# A minibinder for a Panicum retrotransposon gag domain protein

The target is a retrotransposon gag domain-containing protein from Panicum, possibly just one domain of it.

Target sequence: MDCVVRSWIAGSISTELADAVLERNSTAREAWLAIETQFLGNRETRALFLDAKFRTFVQGDLTITDFCSRLKKMADDLGDLGEPVTDRTLVLNVIRGLNEQYHALGRHFRRSRPFPTFLEVRNDLLLEELTLAQQPSSSTTALVAVGGT

Starting design: SQFAQLRPFLEFLSELPDLARQLWKKIFRTVRRQVSKYPEERAAVERAARRFEGSGGDDEAVARFLREMQEALRRALRRERAQ

Co-folded model of the target and the binder:
Amino acid sequence: MDCVVRSWIAGSISTELADAVLERNSTAREAWLAIETQFLGNRETRALFLDAKFRTFVQGDLTITDFCSRLKKMADDLGDLGEPVTDRTLVLNVIRGLNEQYHALGRHFRRSRPFPTFLEVRNDLLLEELTLAQQPSSSTTALVAVGGT
Amino acid sequence: SQFAQLRPFLEFLSELPDLARQLWKKIFRTVRRQVSKYPEERAAVERAARRFEGSGGDDEAVARFLREMQEALRRALRRERAQ
Repeated sequence: MDCVVRSWIAGSISTELADAVLERNSTAREAWLAIETQFLGNRETRALFLDAKFRTFVQGDLTITDFCSRLKKMADDLGDLGEPVTDRTLVLNVIRGLNEQYHALGRHFRRSRPFPTFLEVRNDLLLEELTLAQQPSSSTTALVAVGGT
Repeated sequence: SQFAQLRPFLEFLSELPDLARQLWKKIFRTVRRQVSKYPEERAAVERAARRFEGSGGDDEAVARFLREMQEALRRALRRERAQ
């Protein structure tokens, strides 16, 4: 296993960089899948594997809806295994796993007082996703046209 | 056995010191419970956890902690098979 997964956990490495390294290093993903499928022997071991998966899960190609739903499902499953996940911990893992275009908003969430709930974070991310979908082509086209001549 | 299932996961985590550092209390509790019927291994696990908690938590400390967890599982498995 390589040190790129370490960096996701320790810091503010972008989810794009993390995804690119995981795809380039398929051994890490293969090891997770092998452990998950072959070694689910008891509740405690399953909880430990699921917690590791939860803490490393990233958005990748998922929509905000799908990404948040998958993290919420993992948190609920951890609770069912006797390892409850607080709302604050769930939010922190949503923020950690976001793609780069959401990192500024993620920093806003981290500074908020009171700390935002999962529902508030998801709703703000959905609005940002819609906003981003409506803007990027006109800005990109304008910059290229001006810069190219 | 349950010991055998956890050991490959701990070997995998030895490559992920930042994740292991975040999960160390859960790792400790899980291994302690797995070896609980073997007092020497349980005590070794508890000593390793105190040593890690008292460390700065650097990568060497994480590696030592994970090795101690793996060794306790290995010894417990040998005790189980000797019966």

This 83-residue helical binder rests mainly on its second helix. Its Leu19, Leu23 and Ile27, joined by Phe9 from the first helix, cover a target patch formed by Leu48, Phe49, Ala52 and their neighbors. Alongside, binder Lys26, Arg29 and Arg33 pair with the target's acidic Asp51, Glu83 and Glu44.

All structures and binding outcomes here are computed, and none has been checked by experiment. Mutations are always in the binder, and the starting design is the first lead.

## Candidate 1

Isoleucine goes in place of Pro8, glutamate in place of Leu16, and arginine in place of Lys26. Only the lysine has steady contacts, forming salt bridges with target Asp51 and Glu83 near the like-charged Arg55.

Predicted affinity is far lower, and no reliable pose emerges. The altered salt-bridge partner is a suspect, but the three effects cannot be separated.

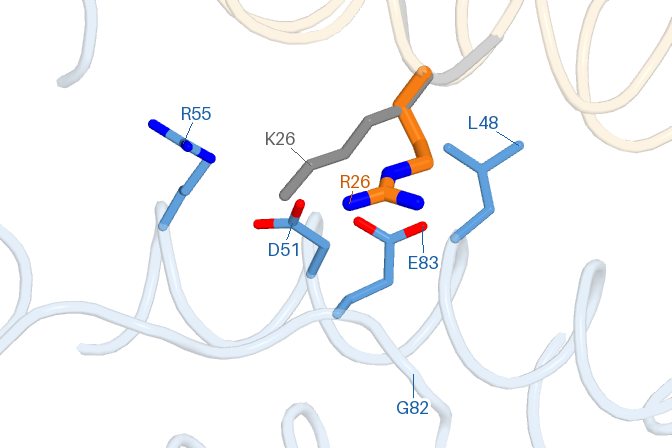
Arginine in place of Lys26 near target Asp51, Arg55 and Glu83, with the old side chain gray, the new one orange and target residues blue. Only one of the repeated predictions is pictured each time, with dashes for its possible hydrogen bonds; only those that persist from model to model count as bonds in the text.

## Candidate 2

This candidate has leucine in place of Pro17, which makes no lasting contact, and glutamate in place of the salt-bridging Lys26.

Computed binding drops sharply, leaving no credible complex. A carboxylate facing target Asp51 and Glu83 probably turns attraction into repulsion, though the proline mutation may contribute.

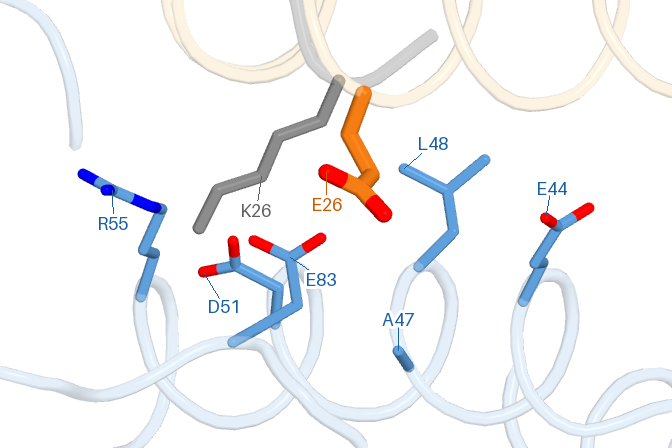
Glutamate in place of Lys26, with target Asp51, Arg55 and Glu83.

## Candidate 3

Alanine stands in place of Phe9, tyrosine in place of Pro17, and valine in place of Leu19. Phe9 lies against target Leu48, Phe49 and Ala52, and Leu19 against Ala52, Arg55 and Thr56.

The calculation strongly disfavors the combination and cannot place it with confidence. Shrinking two hydrophobic side chains plausibly leaves gaps in the interface.

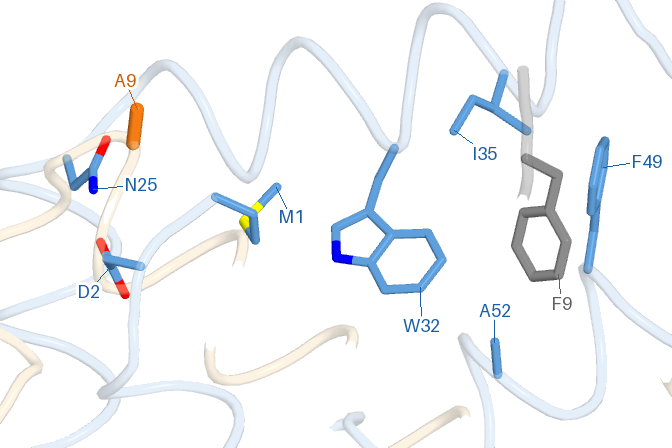
Alanine in place of Phe9, with target Trp32, Ile35, Phe49 and Ala52.

## Candidate 4

Arginine in place of Lys26, the partner of target Asp51 and Glu83, is now tested alone.

By the model, this binder is much less likely to bind, and its pose is uncertain. Positive charge is evidently not enough: the broad guanidinium group may fit poorly between the acids and target Arg55. This mutation could by itself account for Candidate 1.

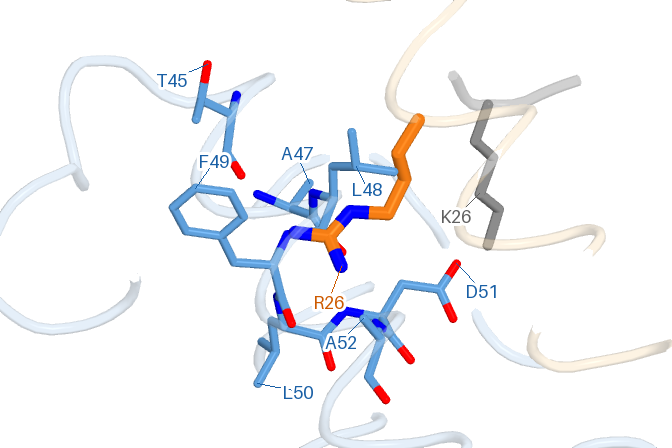
Arginine in place of Lys26, with target Ala47, Leu48 and Asp51.

## Candidate 5

The mutations are lysine in place of Phe3, serine in place of Arg33, and arginine in place of Glu80. Only Arg33 holds the target, through a salt bridge to Glu44.

The modelled interface deteriorates severely, with no dependable pose. The cause could be the missing bridge or an effect of the other mutations on the binder's fold.

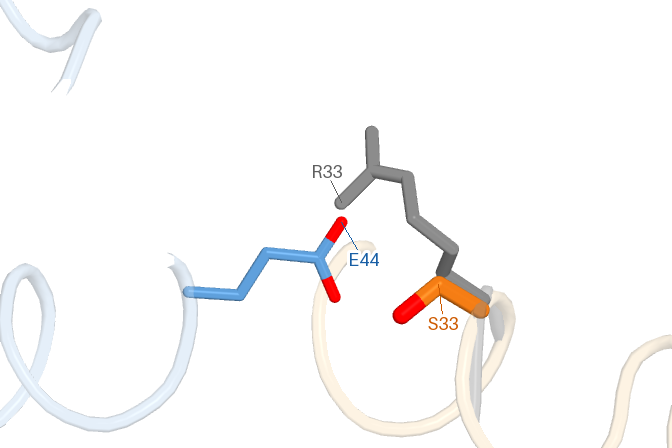
Serine in place of Arg33, with target Glu44.

## Candidate 6

Alanine goes in place of both Asp18 and Leu19, and glutamate in place of Gln22. Asp18 has no steady partner, Leu19 covers target Ala52, Arg55 and Thr56, and Gln22 hydrogen-bonds to Arg55.

Predicted affinity falls steeply, and no convincing complex forms. Glutamate might suit Arg55, but any benefit could be swamped by the loss of leucine's bulk.

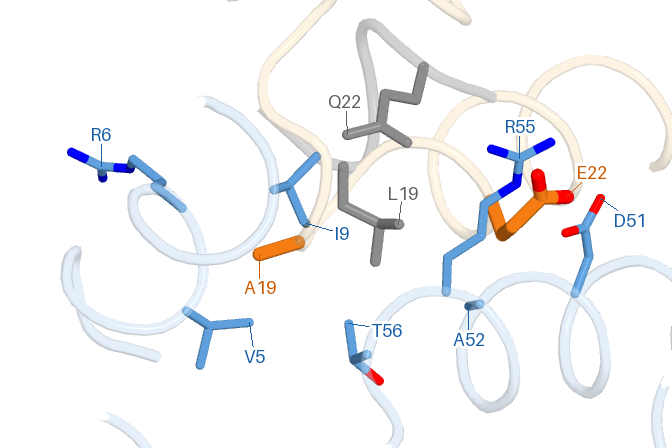
Alanine in place of Leu19 and glutamate in place of Gln22, with target Ala52, Arg55 and Thr56.

## Candidate 7

Leucine sits in place of Phe12, a first-helix residue without steady target contact.

Computed binding is about the same, and the lead is retained. In a shifted pose, the leucine reaches target Leu17 and binder Gln22 settles against Arg55, while binder Arg33 loses Glu44. Gains and losses may cancel.

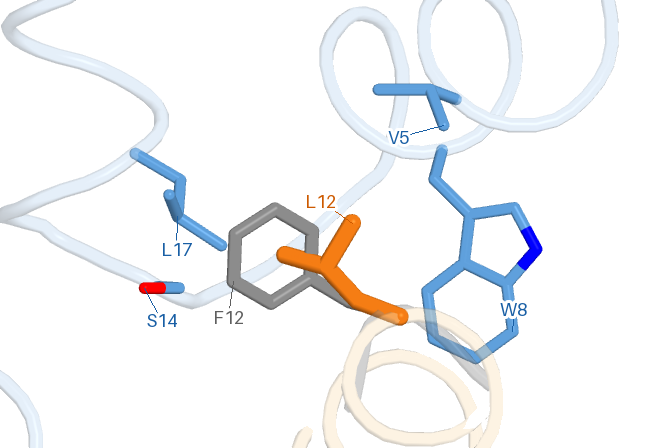
Leucine in place of Phe12, with target Trp8, Ser14 and Leu17.

## Candidate 8

Glutamate appears in place of Leu77, on the fourth helix and clear of the target.

The calculation favors this candidate, which becomes the current lead. Glu77 makes no steady contact either, but binder Gln22 now leans on target Arg55, and binder Lys26 no longer sits close to that like charge. The contacts do not explain how so remote a mutation helps.

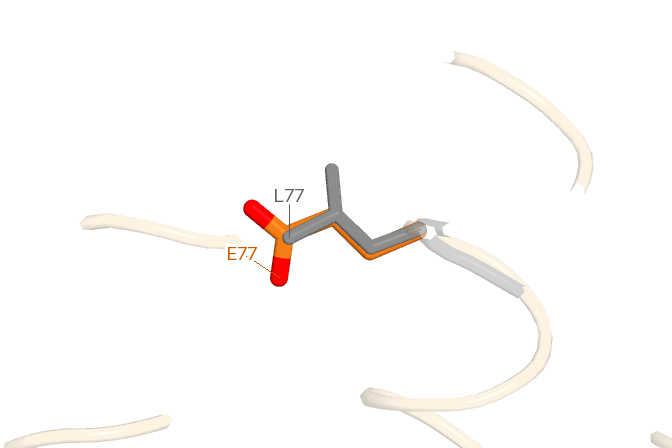
Glutamate in place of Leu77, with no target residue near enough to draw.

## Candidate 9

Methionine is tried in place of Leu19, which rests on target Ala52, Arg55 and Thr56.

Predicted affinity is much lower, with no trustworthy pose. Methionine is hydrophobic too, but longer and unbranched. Together with the valine and alanine candidates, this suggests that the site selects for leucine's shape.

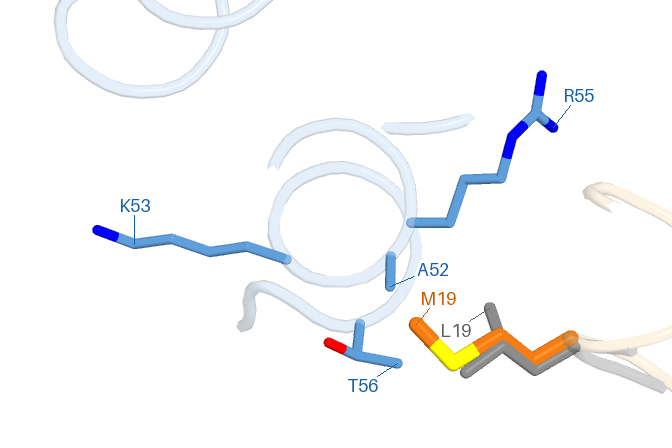
Methionine in place of Leu19, with target Ala52, Arg55 and Thr56.

## Candidate 10

Arginine goes in place of Gln22, which both touches and hydrogen-bonds to target Arg55.

Computed binding goes down. The pose shifts, the hydrogen bond disappears, and two positive groups end up close together. Replacing an acceptor with a like charge is the likely cost.

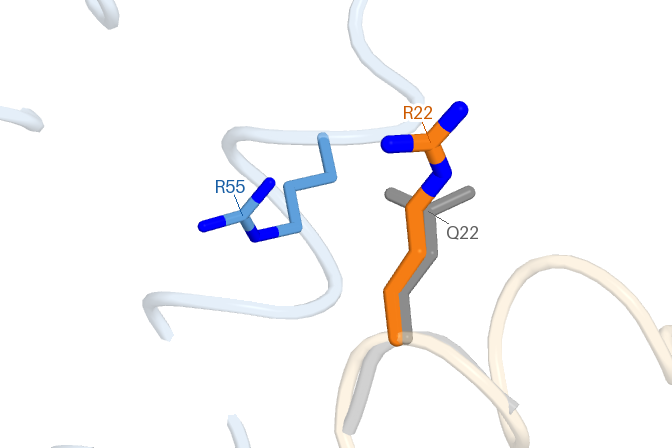
Arginine in place of Gln22, with target Arg55.

## Candidate 11

This candidate carries glutamate in place of Arg29, which forms a salt bridge with target Glu83.

The modelled interface deteriorates greatly. Glu29 only grazes target Glu44. The reversal removes an ion pair and probably adds repulsion along this acidic edge.

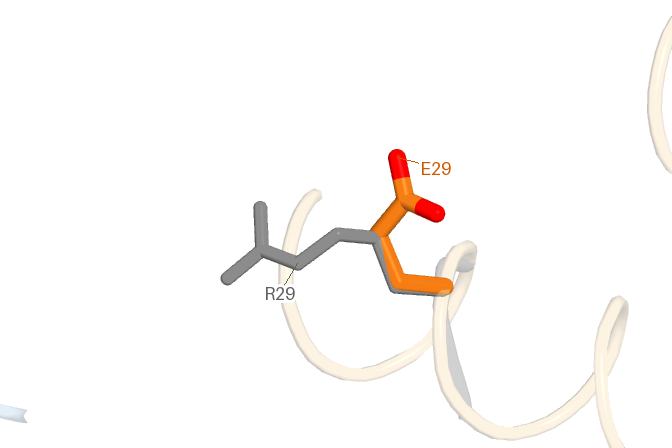
Glutamate in place of Arg29, with no target residue near enough to draw.

## Candidate 12

Leucine goes in place of Phe12, aspartate in place of Glu15, and serine in place of Arg33. Of the old residues, only Arg33 engages the target, pairing with Glu44.

The binder is more likely to bind, by the model, and becomes the current lead. The pose shifts and Ser33 hydrogen-bonds to Glu44, while Leu12 and Asp15 have no steady partners. No single mutation can take the credit, but the Arg33 salt bridge is dispensable here, so its loss may not explain Candidate 5.

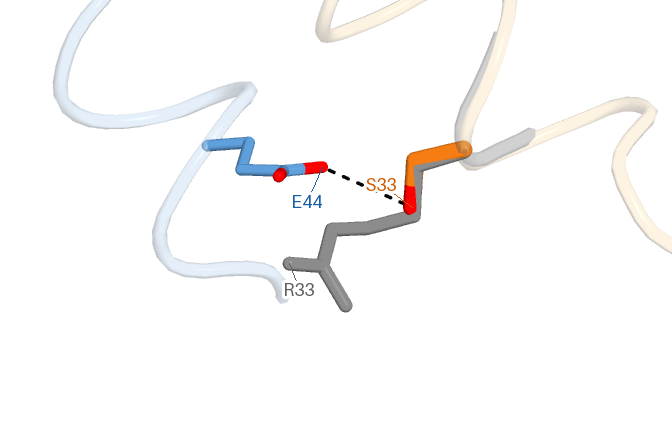
Serine in place of Arg33, with target Glu44.

## Candidate 13

Asparagine stands in place of Thr30, which in the current lead touches target Thr45 and Leu48. Arginine stands in place of Gln70, away from the interface.

Predicted affinity is higher, and this becomes the current lead. Asn30 hydrogen-bonds to the backbone of target Glu44 and Thr45 and to the Thr45 side chain, while still touching Leu48. As the pose shifts, binder Phe9 reaches Ile35, Asp15 pairs with Arg24, and Leu16 meets Glu16, although Leu19 leaves Ala52. The amide's hydrogen bonds are a plausible cause, since Arg70 makes no steady contact, but neither mutation is tested alone.

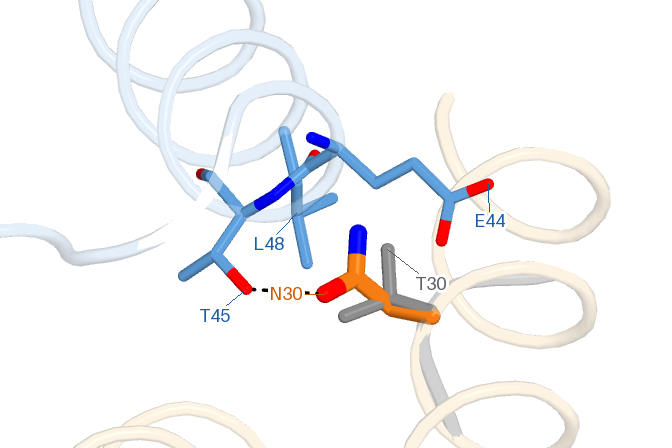
Asparagine in place of Thr30, with target Glu44, Thr45 and Leu48.

## Candidate 14

Asparagine goes in place of Lys26, and leucine in place of Ile27. Both old residues touch target Leu48, and the lysine also bridges Asp51 and Glu83.

Computed binding falls a long way. Leu27 keeps Leu48, and Asn26 hydrogen-bonds to Asp51 and the Ala47 backbone, but both salt bridges vanish. Binder Phe9 also loses Ile35, and Leu19 and Gln22 loosen their hold on Arg55. A short neutral amide seems a poor substitute for lysine, though Leu27 may share the blame.

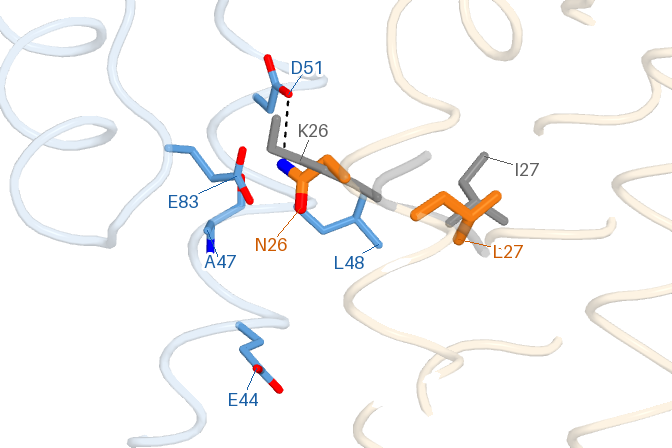
Asparagine in place of Lys26 and leucine in place of Ile27, with target Leu48, Asp51 and Glu83.

## Candidate 15

The mutations are aspartate in place of Glu11, which brushes target Arg24 and Thr27, and methionine in place of Arg29, the partner of Glu83.

The pair is heavily disfavored by the calculation. Asp11 has no steady contact and Met29 merely skims target Glu44, although binder Leu19 regains Ala52. As in Candidate 11, the lost salt bridge is the likeliest cause.

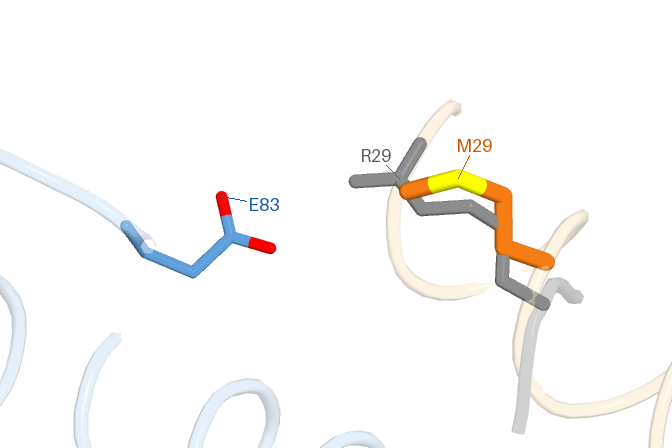
Methionine in place of Arg29, with target Glu83.

## Candidate 16

Lysine goes in place of Asp15, tryptophan in place of Leu23, and histidine in place of Arg29. Asp15 pairs with target Arg24 near Glu23, Leu23 nestles against Leu48, Asp51 and Ala52, and Arg29 pairs with Glu83.

Predicted affinity is far lower, and the pose is unresolved. Two salt bridges are at risk and a large ring may crowd the central patch, so several explanations fit.

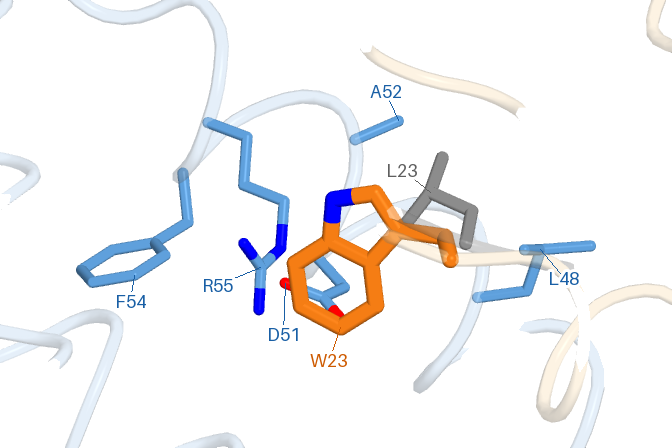
Tryptophan in place of Leu23, with target Leu48, Asp51, Ala52 and Arg55.

## Candidate 17

Leucine is set in place of Phe9, whose ring meets target Ile35, Leu48, Phe49 and Ala52.

The modelled interface deteriorates markedly. Leu9 keeps Leu48 and Phe49 and finds Trp32, but loses Ile35 and Ala52. Binder Leu16 also comes away from target Glu16, Leu17 and Ala20. The larger aromatic ring probably fills this hollow and helps seat the first helix.

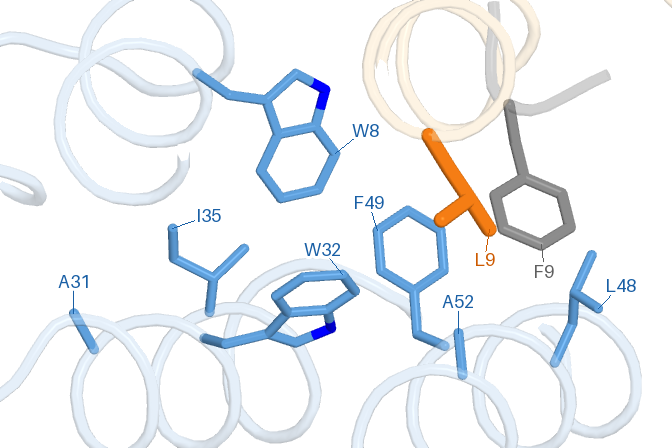
Leucine in place of Phe9, with target Trp32, Ile35, Leu48, Phe49 and Ala52.

## What the target wants

The best design is Candidate 13, which carries Leu12, Asp15, Asn30, Ser33, Arg70 and Glu77. Its interface is confidently modelled, and its predicted affinity is far higher than at the start.

Final design: SQFAQLRPFLELLSDLPDLARQLWKKIFRNVRSQVSKYPEERAAVERAARRFEGSGGDDEAVARFLREMREALRRAERRERAQ

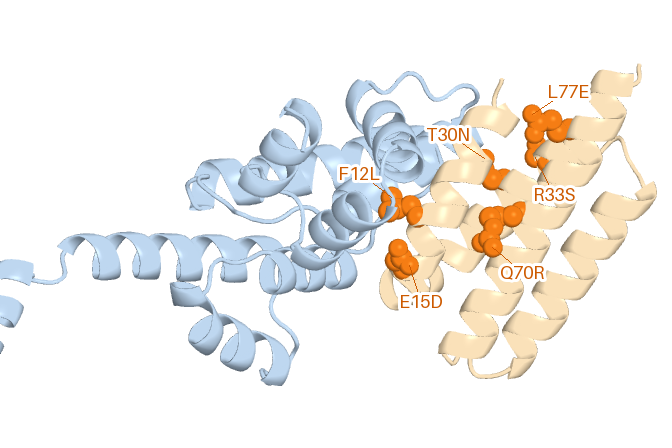
The final complex, with the target pale blue, the binder pale orange and side chains that differ from the start as orange spheres.

The predictions favor a closely fitted hydrophobic center. Binder Phe9, Leu19, Leu23 and Ile27 cover the target surface from Leu48 to Thr56, with the clearest evidence for phenylalanine at 9 and leucine at 19. Binder Leu12 and Leu16 extend the contact to target Leu17 and Ala20.

Around that center, they favor lysine at binder position 26 for target Asp51 and Glu83, arginine at 29 for Glu83, and glutamine at 22 for Arg55. Binder Asn30 and Ser33 supply hydrogen bonds around target Glu44 and Thr45, and Asp15 pairs with Arg24, though these three are tested only in combinations.

The calculations advise against removing or reversing the charges at binder positions 26 and 29, or setting a positive charge at 22. Even conservative swaps at 9, 19 and 26 are strongly disfavored, suggesting that this target reads shape as closely as charge.